User: The target is bacterial 6,7-dimethyl-8-ribityllumazine synthase: MTKKRFAVVASRFNEEVTDRLLASCLKTLKAHGVAERSVKVVRVPGGFELPWTVAELARSKRYDAVVALGCVLRGSTPQNDHISRATVTHLQRISLDTRVPVVLGVITPNTWAQAVARTKGALDRGKEAAEAALAMAALKGAL

The starting antibody Fv, numbered sequentially along its heavy (HC) and light (LC) chains, is: VH: QVQLVQSGAEVKKPGASVKVSCKAFGYTLTDSDIHWVRQAPGQGLEWVGWIAPENDNKNYAQKFQGRVTMTRDTSISTAYMELSRLRSDDTAVYYCARNSYHSFGADIWGQGTMVTVSS VL: DIQMTQSPSSVSASVGDRVTIACRASESVYKLLNWYQQRPGKAPQLLIYAADKLQSGVPSRFSGSGSGTDFTLTINSLQPEDFATYYCQQSVTDYETFGGGTKLEIK

The predicted pose of the binder on its target:
Amino acid sequence: MTKKRFAVVASRFNEEVTDRLLASCLKTLKAHGVAERSVKVVRVPGGFELPWTVAELARSKRYDAVVALGCVLRGSTPQNDHISRATVTHLQRISLDTRVPVVLGVITPNTWAQAVARTKGALDRGKEAAEAALAMAALKGAL
Amino acid sequence: QVQLVQSGAEVKKPGASVKVSCKAFGYTLTDSDIHWVRQAPGQGLEWVGWIAPENDNKNYAQKFQGRVTMTRDTSISTAYMELSRLRSDDTAVYYCARNSYHSFGADIWGQGTMVTVSS
Amino acid sequence: DIQMTQSPSSVSASVGDRVTIACRASESVYKLLNWYQQRPGKAPQLLIYAADKLQSGVPSRFSGSGSGTDFTLTINSLQPEDFATYYCQQSVTDYETFGGGTKLEIK
């Protein structure tokens, strides 16, 4: 547990939201005893770039879990809806294929207010993603 | 026009409570968080807390925990801040402000409510 | 809590001058840093959000820069209406904080 390594990939699309998700994720990992040097942070342009980057990190076998953080507003364009579905599907497939836990921290809110709500307080998805990463890293080591 | 309009000035004695209202015009209250910020005479801005009117999620600055309550009534597009057990150092202008639709910056501010606490 | 330190606390300048104001965070706030202008007797107004993005309606003589812990607000070619107090504010955490302010006075 104390020597676990994590990668966190955060998109820059809707960067104010994803920066809050990232900050909260990193804060939560630190609060559970994960050293800063044990966490690799990677930024990508948008949600479309998340699966490729996560796959490269997972295939390296250097990480006990990989967290993907992103924000795609649903329904603003048909392209955004397709990107959301493709991103989630491929992230899950990467996890299964590499046998490395991949934590989905990509939020798909309908409005900016809903996006903001998922970065703070009881609905903080960044914190939730870090907790899931910790839990899955521990589970992987026990299987 | 997008606007936040606050209730009028209040004069209170130490130990009392004050409840300041903040009514939203020209936008839907639940679309943005409301922040409360105060400014004592001649001093800087001090964040008091925020409330998310959509879901009633909220946080308060540590120094106000236990004395401040933020609420909202979405049916009349109004947010509230109540501060109890008032002290003379609570004398300040109290502002409400909303977050921008595109950022965490507060792009619309109320006109301010002067709260004076004196014996 | 993240401490926000502004410098200088006051500065005197003339119309047409270029002024810079610094803001330092005690830990990284990424680019989640806002700048506000407050004229005497008025509510604050948003100038810059996300460290370097200009709020709608704000003149292009205002600019922001920085990321992480060190930030700068720059005003090129000061105008009479720019004499005010300027505040930075972080928005990365649920417990937001303001800098102490920088008062810009006419020389």
């Amino acid at each position: 547990m104390t020597k676990k390594r994590f990668a966190v990939v955060a998109s820059r699309f809707n960067e104010e939201v994803t920066d809050r998700l990232l900050a909260s994720c990193l804060k939560t990992l630190k609060a559970h005893g994960v050293a800063e040097r044990s966490v690799k942070v990677v930024r990508v342009p948008g949600g479309f770039e998340l699966p490729w980057t996560v796959a490269e990190l997972a295939r390296s076998k250097r990480y006990d879990a990989v967290v993907a953080l992103g924000c795609v507003l649903r329904g603003s364009t048909p392209q955004n809806d397709h990107i959301s579905r493709a991103t989630v599907t491929h992230l899950q497939r990467i996890s299964l294929d590499t046998r490395v836990p991949v934590v989905l921290g990509v939020i798909t809110p309908n409005t900016w207010a809903q996006a903001v709500a998922r970065t703070k307080g009881a609905l903080d998805r960044g914190k939730e993603a870090a907790e899931a990463a910790l839990a899955m890293a521990a589970l992987k080591g026990a299987l | 026009q997008v606007q936040l309009v606050q209730s009028g000035a209040e004069v209170k004695k130490p130990g009392a409570s004050v409840k300041v209202s903040c009514k939203a015009f020209g936008y839907t209250l639940t679309d943005s968080d409301i922040h409360w910020v105060r400014q004592a005479p001649g001093q800087g801005l001090e964040w008091v807390g925020w409330i998310a009117p959509e879901n009633d999620n909220k946080n308060y600055a540590q120094k106000f925990q236990g004395r401040v309550t933020m609420t909202r009534d979405t049916s009349i597009s109004t947010a509230y801040m109540e501060l109890s057990r008032l002290r003379s150092d609570d004398t300040a202008v109290y502002y409400c402000a909303r977050n921008s639709y595109h950022s965490f910056g507060a792009d619309i501010w109320g006109q301010g409510t002067m709260v004076t606490v004196s014996s | 809590d993240i401490q926000m330190t502004q410098s200088p606390s006051s500065v005197s300048a003339s119309v047409g001058d270029r002024v810079t104001i610094a803001c330092r965070a005690s830990e990284s706030v990424y680019k989640l840093l806002n700048w506000y202008q407050q004229r005497p007797g008025k509510a604050p107004q948003l100038l810059i959000y996300a460290a370097d993005k200009l709020q709608s309606g704000v003149p292009s003589r205002f600019s922001g820069s920085g990321s992480g812990t060190d930030f700068t607000l720059t005003i090129n070619s000061l105008q009479p209406e720019d004499f005010a107090t300027y505040y930075c504010q972080q928005s990365v955490t649920d417990y937001e904080t303001f800098g102490g302010g920088t008062k810009l006075e006419i020389k």

Advisor: All structures and effects discussed here are computed predictions, plausible but not verified by measurement.

User: What does HC p.Asn57Asp do to binding?

Advisor: Nothing notable; predicted binding holds steady. In CDR-H2, Asn57 only grazes target Lys120, Gly121 and Ala122. Aspartate hydrogen-bonds to the Ala122 backbone, but LC Val92 loses its backbone hydrogen bond to target Arg20, perhaps offsetting that. The starting design remains the parent sequence.

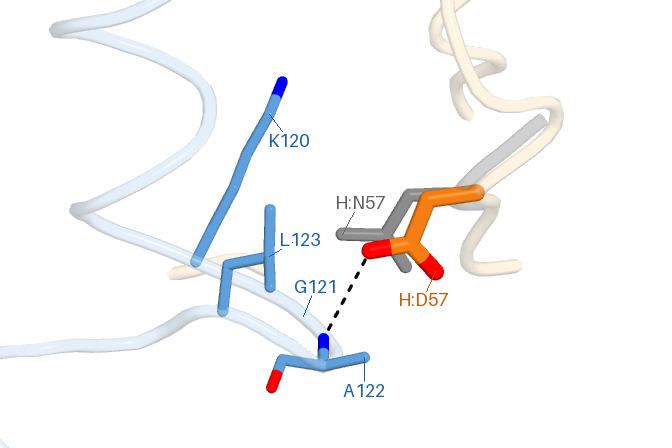
HC p.Asn57Asp, with the old side chain gray, the new one orange, and target Lys120 through Leu123 blue. Each close-up shows one of several predicted models, with close polar atoms joined by dashes; the discussion ignores those that don't recur across predictions.

User: Should HC p.Ala52Ile be avoided?

Advisor: No, it boosts predicted binding. Ala52 in CDR-H2 has no lasting contact, whereas isoleucine rests against target Ala117 and Lys120, and HC Phe104 also reaches that lysine. The added nonpolar packing seems to outweigh two costs: HC Tyr101 loses its backbone hydrogen bond to target Trp112, and LC Asp94 nears the similarly charged target Asp124. This mutant becomes the parent sequence.

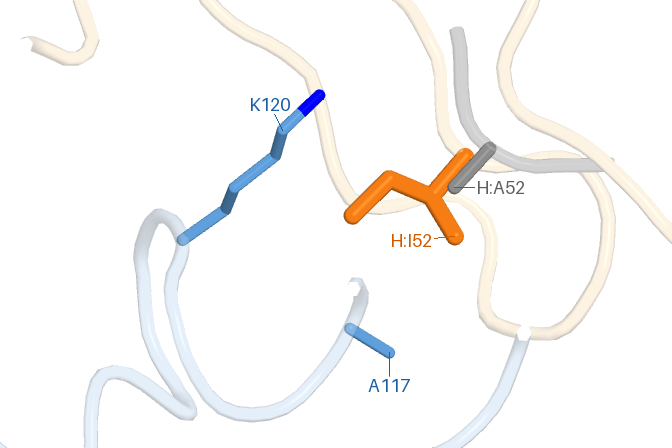
HC p.Ala52Ile beside target Ala117 and Lys120.

User: Tell me whether HC p.Trp50Arg affects how the antibody binds the target.

Advisor: It seems to: predicted binding weakens sharply. Trp50 in CDR-H2 lies against target Lys120, while the mutant cannot be placed reliably on the target. Replacing a broad aromatic surface with a positive charge beside a lysine is the likely problem. Trp50 stays.

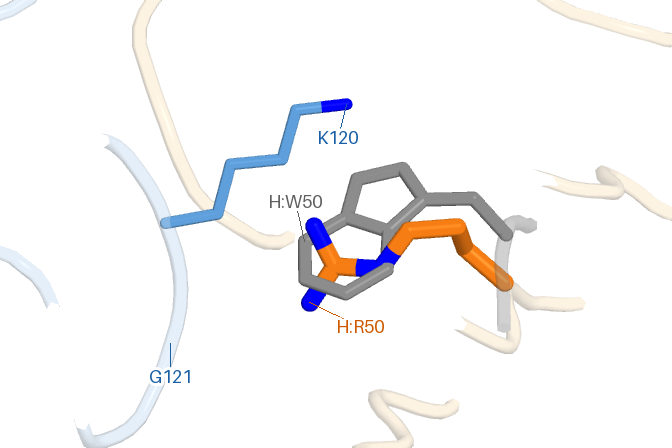
HC p.Trp50Arg with target Lys120 and Gly121.

User: Does HC p.Tyr101Asp confer improved recognition of the target?

Advisor: Yes, modelled recognition improves. Both residues at this CDR-H3 position merely brush target Trp112, so the effect may be indirect. HC Ser103 gains a backbone hydrogen bond to Trp112, and HC Phe104 packs against that tryptophan while leaving target Lys120. A smaller, polar residue may let the loop settle more favorably. Asp101 joins the parent sequence.

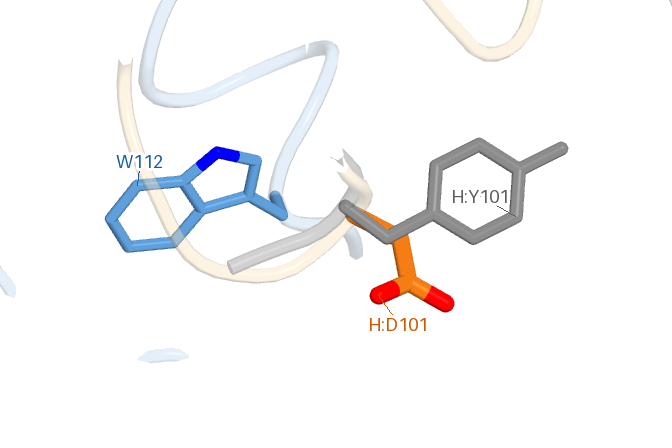
HC p.Tyr101Asp near target Trp112.

User: Hypothetically, would LC p.Val92Phe make this antibody worse at binding the target or better?

Advisor: Far worse, according to the prediction. This CDR-L3 position keeps its backbone hydrogen bond to target Arg20, and the new ring takes over the contact with target Ala23 from LC Tyr30. Crowding is possible, but that exchange hardly explains so large a drop. Val92 is retained.

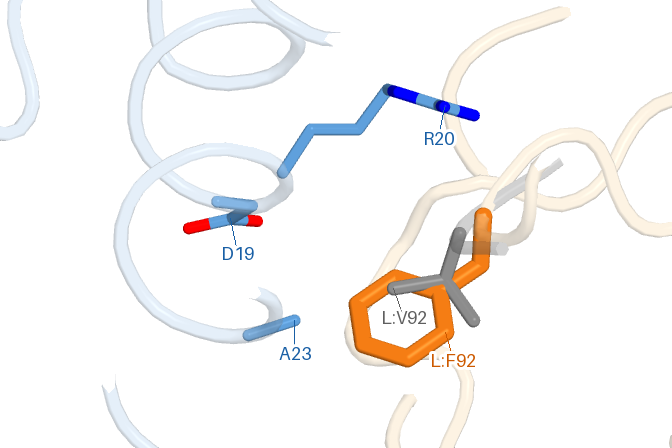
LC p.Val92Phe with target Asp19, Arg20 and Ala23.

User: What does HC p.Asp101Phe do to binding?

Advisor: It weakens predicted binding. Phenylalanine, like aspartate, scarcely meets target Trp112, but HC Ser103 and Phe104 both lose their contacts with it. Since tyrosine also fares worse than aspartate, an aromatic ring here seems to disfavor that loop arrangement. The parent sequence keeps Asp101.

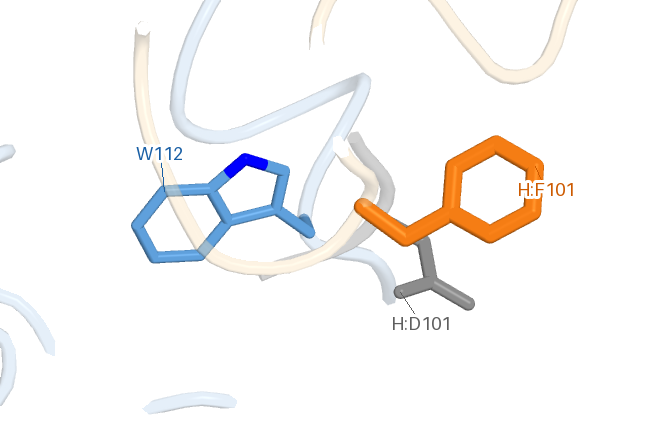
HC p.Asp101Phe near target Trp112.

User: Should HC p.Asn55Ile + HC p.Asn57Asp be avoided?

Advisor: No, the pair is expected to boost binding. In CDR-H2, Ile55 packs against target Leu123, which asparagine only skims. Position 57 trades a hydrogen bond to the target Lys120 backbone for one to the Ala122 backbone, and also packs against Ala122. HC Phe104 loses its backbone hydrogen bond to target Glu16.

The hydrophobic pairing of isoleucine and leucine is an attractive explanation, since p.Asn57Asp alone is neutral. That result comes from a different parent sequence, however, so the credit cannot be firmly assigned. Both substitutions are carried forward.

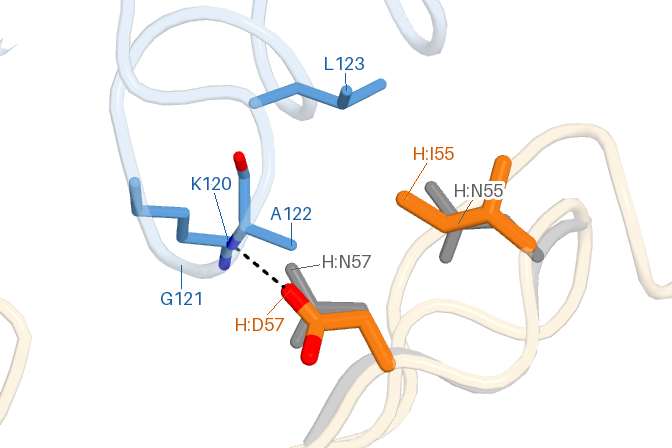
HC p.Asn55Ile + HC p.Asn57Asp alongside target Lys120 through Leu123.

User: Tell me whether LC p.Thr93Asp affects binding.

Advisor: It doesn't appear to in the model. This CDR-L3 position keeps its backbone hydrogen bond to target Arg20 and adds a salt bridge to target Lys27. Next door, LC Asp94 loses its packing against target Lys120 and its hydrogen bond to the Gly121 backbone, possibly cancelling the gain. The parent sequence is unchanged.

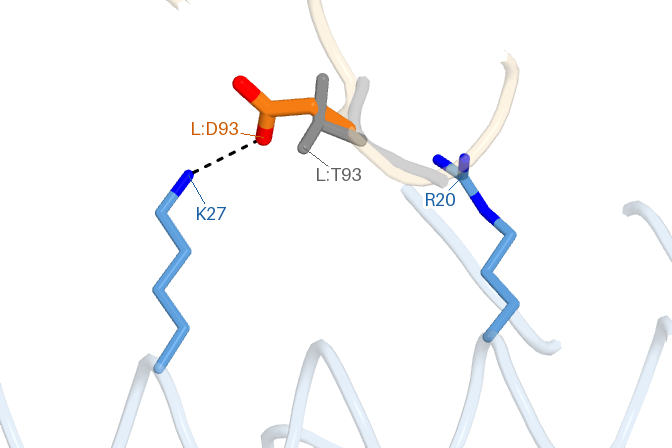
LC p.Thr93Asp with target Arg20 and Lys27.

User: Does HC p.Asp33Ser confer improved recognition of the target?

Advisor: No; predicted recognition is essentially unaffected. Asp33 in CDR-H1 forms a salt bridge with target Lys120, while serine makes only glancing contact with Lys120 and Val116. HC Phe104 regains its backbone hydrogen bond to target Glu16. The bridge appears dispensable, perhaps because its attraction is offset by the cost of shedding water. Asp33 stays.

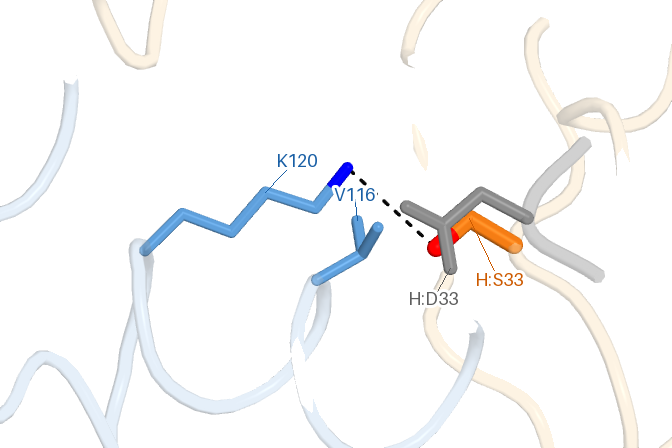
HC p.Asp33Ser beside target Val116 and Lys120.

User: Would LC p.Leu32Val make binding worse or better?

Advisor: Neither, as modelled. Leu32 in CDR-L1 sits against target Glu16, Asp19 and Arg20, and the shorter valine no longer reaches Arg20. Its neighbors may compensate: LC Val92 packs against that arginine, and LC Lys31 gains a backbone hydrogen bond to target Asp19. HC Asp57 stops packing against target Ala122. The substitution is not kept.

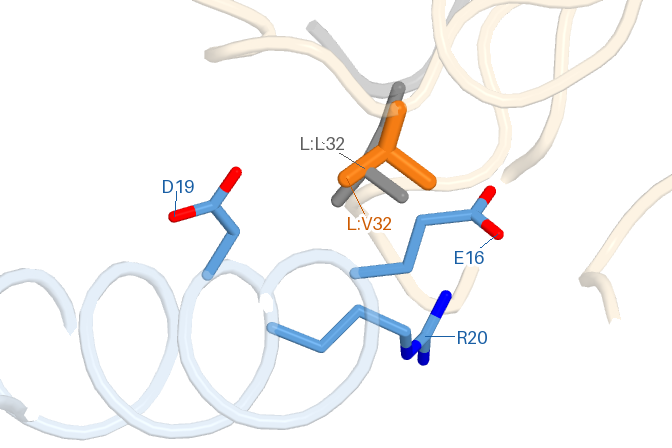
LC p.Leu32Val with target Glu16, Asp19 and Arg20.

User: What does HC p.Asp33Arg do to binding?

Advisor: It greatly weakens predicted binding. Arginine packs against target Val116 and Lys120, but replaces the salt bridge with adjacent positive charges. Target Lys120 loses HC Ile52 and picks up HC Phe104 and LC Ser91, while target Arg20 loses backbone hydrogen bonds from LC Ser91 and Thr93. Because serine is tolerated here, repulsion and bulk are likelier causes than the missing bridge. The parent sequence stands.

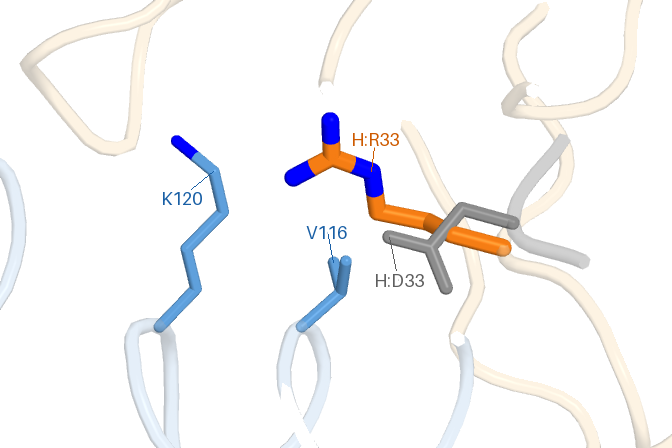
HC p.Asp33Arg beside target Val116 and Lys120.

User: Should HC p.Asp31Leu + LC p.Ser91Trp be avoided?

Advisor: Yes, computed binding drops steeply. In CDR-H1, Asp31 grazes target Ala113, and leucine only grazes Ala113 and Gln114. In CDR-L3, Trp91 keeps serine's backbone hydrogen bond to target Arg20 and adds packing against Glu16 and Arg20. LC Lys53 gains a salt bridge to target Glu16, but HC Ser103 loses its hydrogen bond to target Trp112. The large ring may disturb the interface, though neither substitution is assessed alone. Both are left behind.

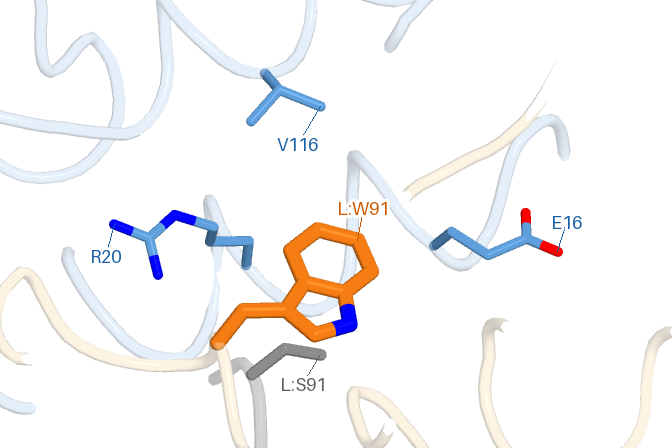
LC p.Ser91Trp with target Glu16, Arg20 and Val116.

User: Tell me whether HC p.Thr30Trp affects how the antibody binds.

Advisor: It isn't predicted to. Neither threonine nor tryptophan makes a stable target contact from this CDR-H1 position, so the extra surface presumably goes unused. Thr30 remains.

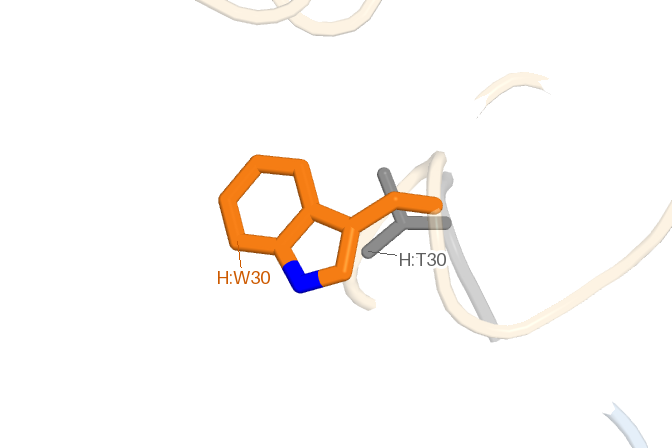
HC p.Thr30Trp, with no target residue close enough to draw.

User: Does HC p.Ser103Asn confer improved recognition of the target?

Advisor: No; modelled recognition stays about the same. This CDR-H3 position makes a backbone hydrogen bond to target Trp112 with either residue, which probably explains why exchanging one small polar side chain for another matters little. The parent sequence keeps Ser103.

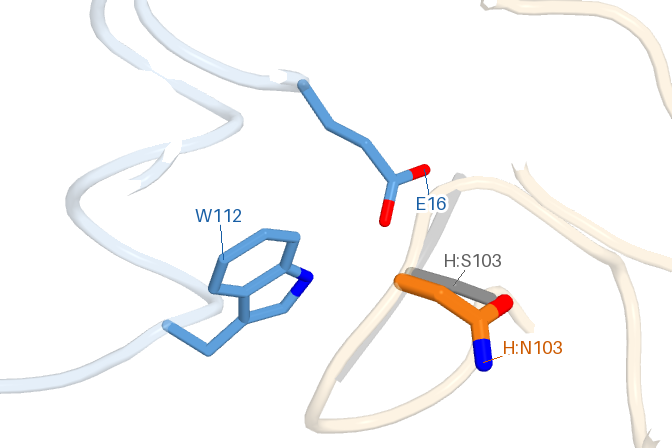
HC p.Ser103Asn with target Glu16 and Trp112.

User: Hypothetically, would LC p.Ala50Ile make binding worse or better?

Advisor: Worse, by prediction. Both residues at this CDR-L2 position pack against target Glu16, and the mutant even adds a backbone hydrogen bond from HC Ser100 to target Trp112. The contacts don't explain the decline, although a larger hydrophobic group may be a poor neighbor for a carboxylate. Ala50 stays.

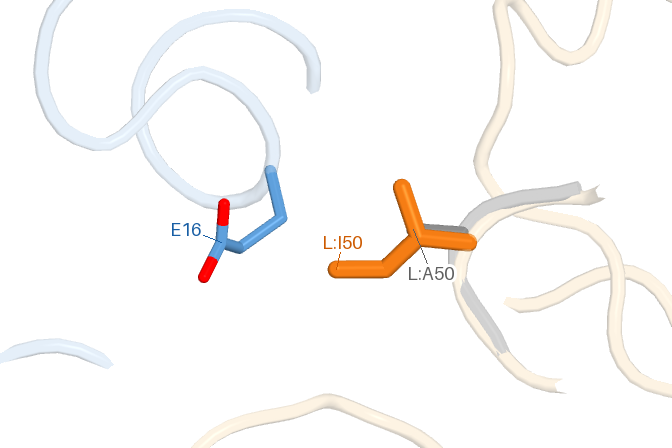
LC p.Ala50Ile next to target Glu16.

User: What does HC p.Asp57Arg + LC p.Glu96Arg do to binding?

Advisor: It severely weakens predicted binding. In the parent sequence, HC Asp57 hydrogen-bonds to and packs against target Ala122, while LC Glu96 in CDR-L3 lightly touches target Arg20 and Lys120. The mutant has no dependable bound arrangement to inspect. Two charge reversals near these basic residues plausibly cause repulsion, but their effects cannot be separated. Neither is adopted.

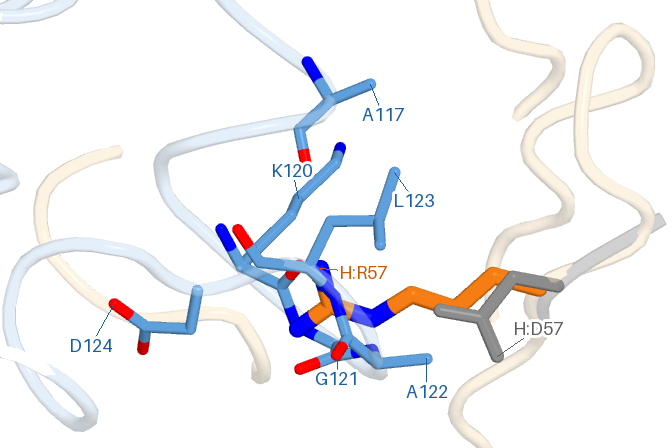
HC p.Asp57Arg, with the mutant laid onto the parent sequence's pose, near target Ala117 and Lys120 through Asp124.

User: Which sequence ranks best overall, and what does this target want from a binder?

Advisor: The best carries HC p.Ala52Ile + HC p.Asn55Ile + HC p.Asn57Asp + HC p.Tyr101Asp. Its interface is confidently modelled, and it is predicted to bind far better than the start.

Its sequence is: VH: QVQLVQSGAEVKKPGASVKVSCKAFGYTLTDSDIHWVRQAPGQGLEWVGWIIPEIDDKNYAQKFQGRVTMTRDTSISTAYMELSRLRSDDTAVYYCARNSDHSFGADIWGQGTMVTVSS VL: DIQMTQSPSSVSASVGDRVTIACRASESVYKLLNWYQQRPGKAPQLLIYAADKLQSGVPSRFSGSGSGTDFTLTINSLQPEDFATYYCQQSVTDYETFGGGTKLEIK

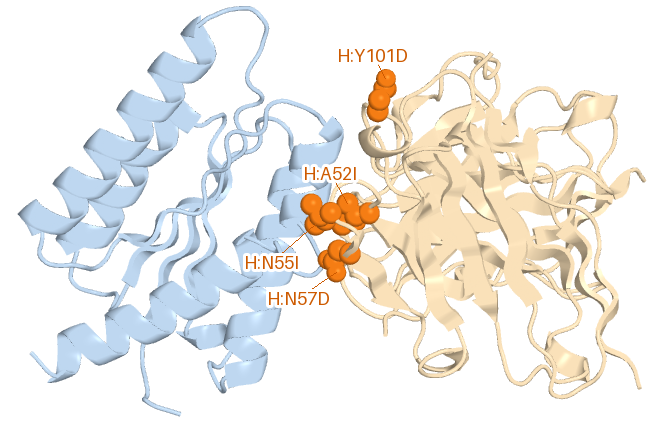
The whole final complex, with the target pale blue, the binder pale orange and side chains that differ from the start as orange spheres.

The predictions favor an interface built around target Arg20 and Lys120. LC Asp94 forms a salt bridge with Arg20, supported by backbone hydrogen bonds from LC Ser91 and Thr93. Lys120 meets the aromatic HC Trp50, the branched HC Ile52 and the acidic HC Asp33, where serine also serves. Further along the target loop, a hydrophobic HC Ile55 together with a hydrogen-bonding HC Asp57 suits Leu123 and Ala122.

On the target helices, the ring of HC Phe104 spans Glu16, Val17, Arg20, Trp112 and Val116, with LC Tyr30 and Leu32 packing nearby. Aspartate is favored over an aromatic residue at HC 101, apparently helping CDR-H3 engage target Trp112.

The predictions argue against arginine at HC 33 or 50, phenylalanine at LC 92 and isoleucine at LC 50. They also disfavor arginines at HC 57 and LC 96 together, and HC Leu31 combined with LC Trp91. Added hydrophobic bulk looks most useful where it reaches nonpolar target surface that the binder has yet to cover.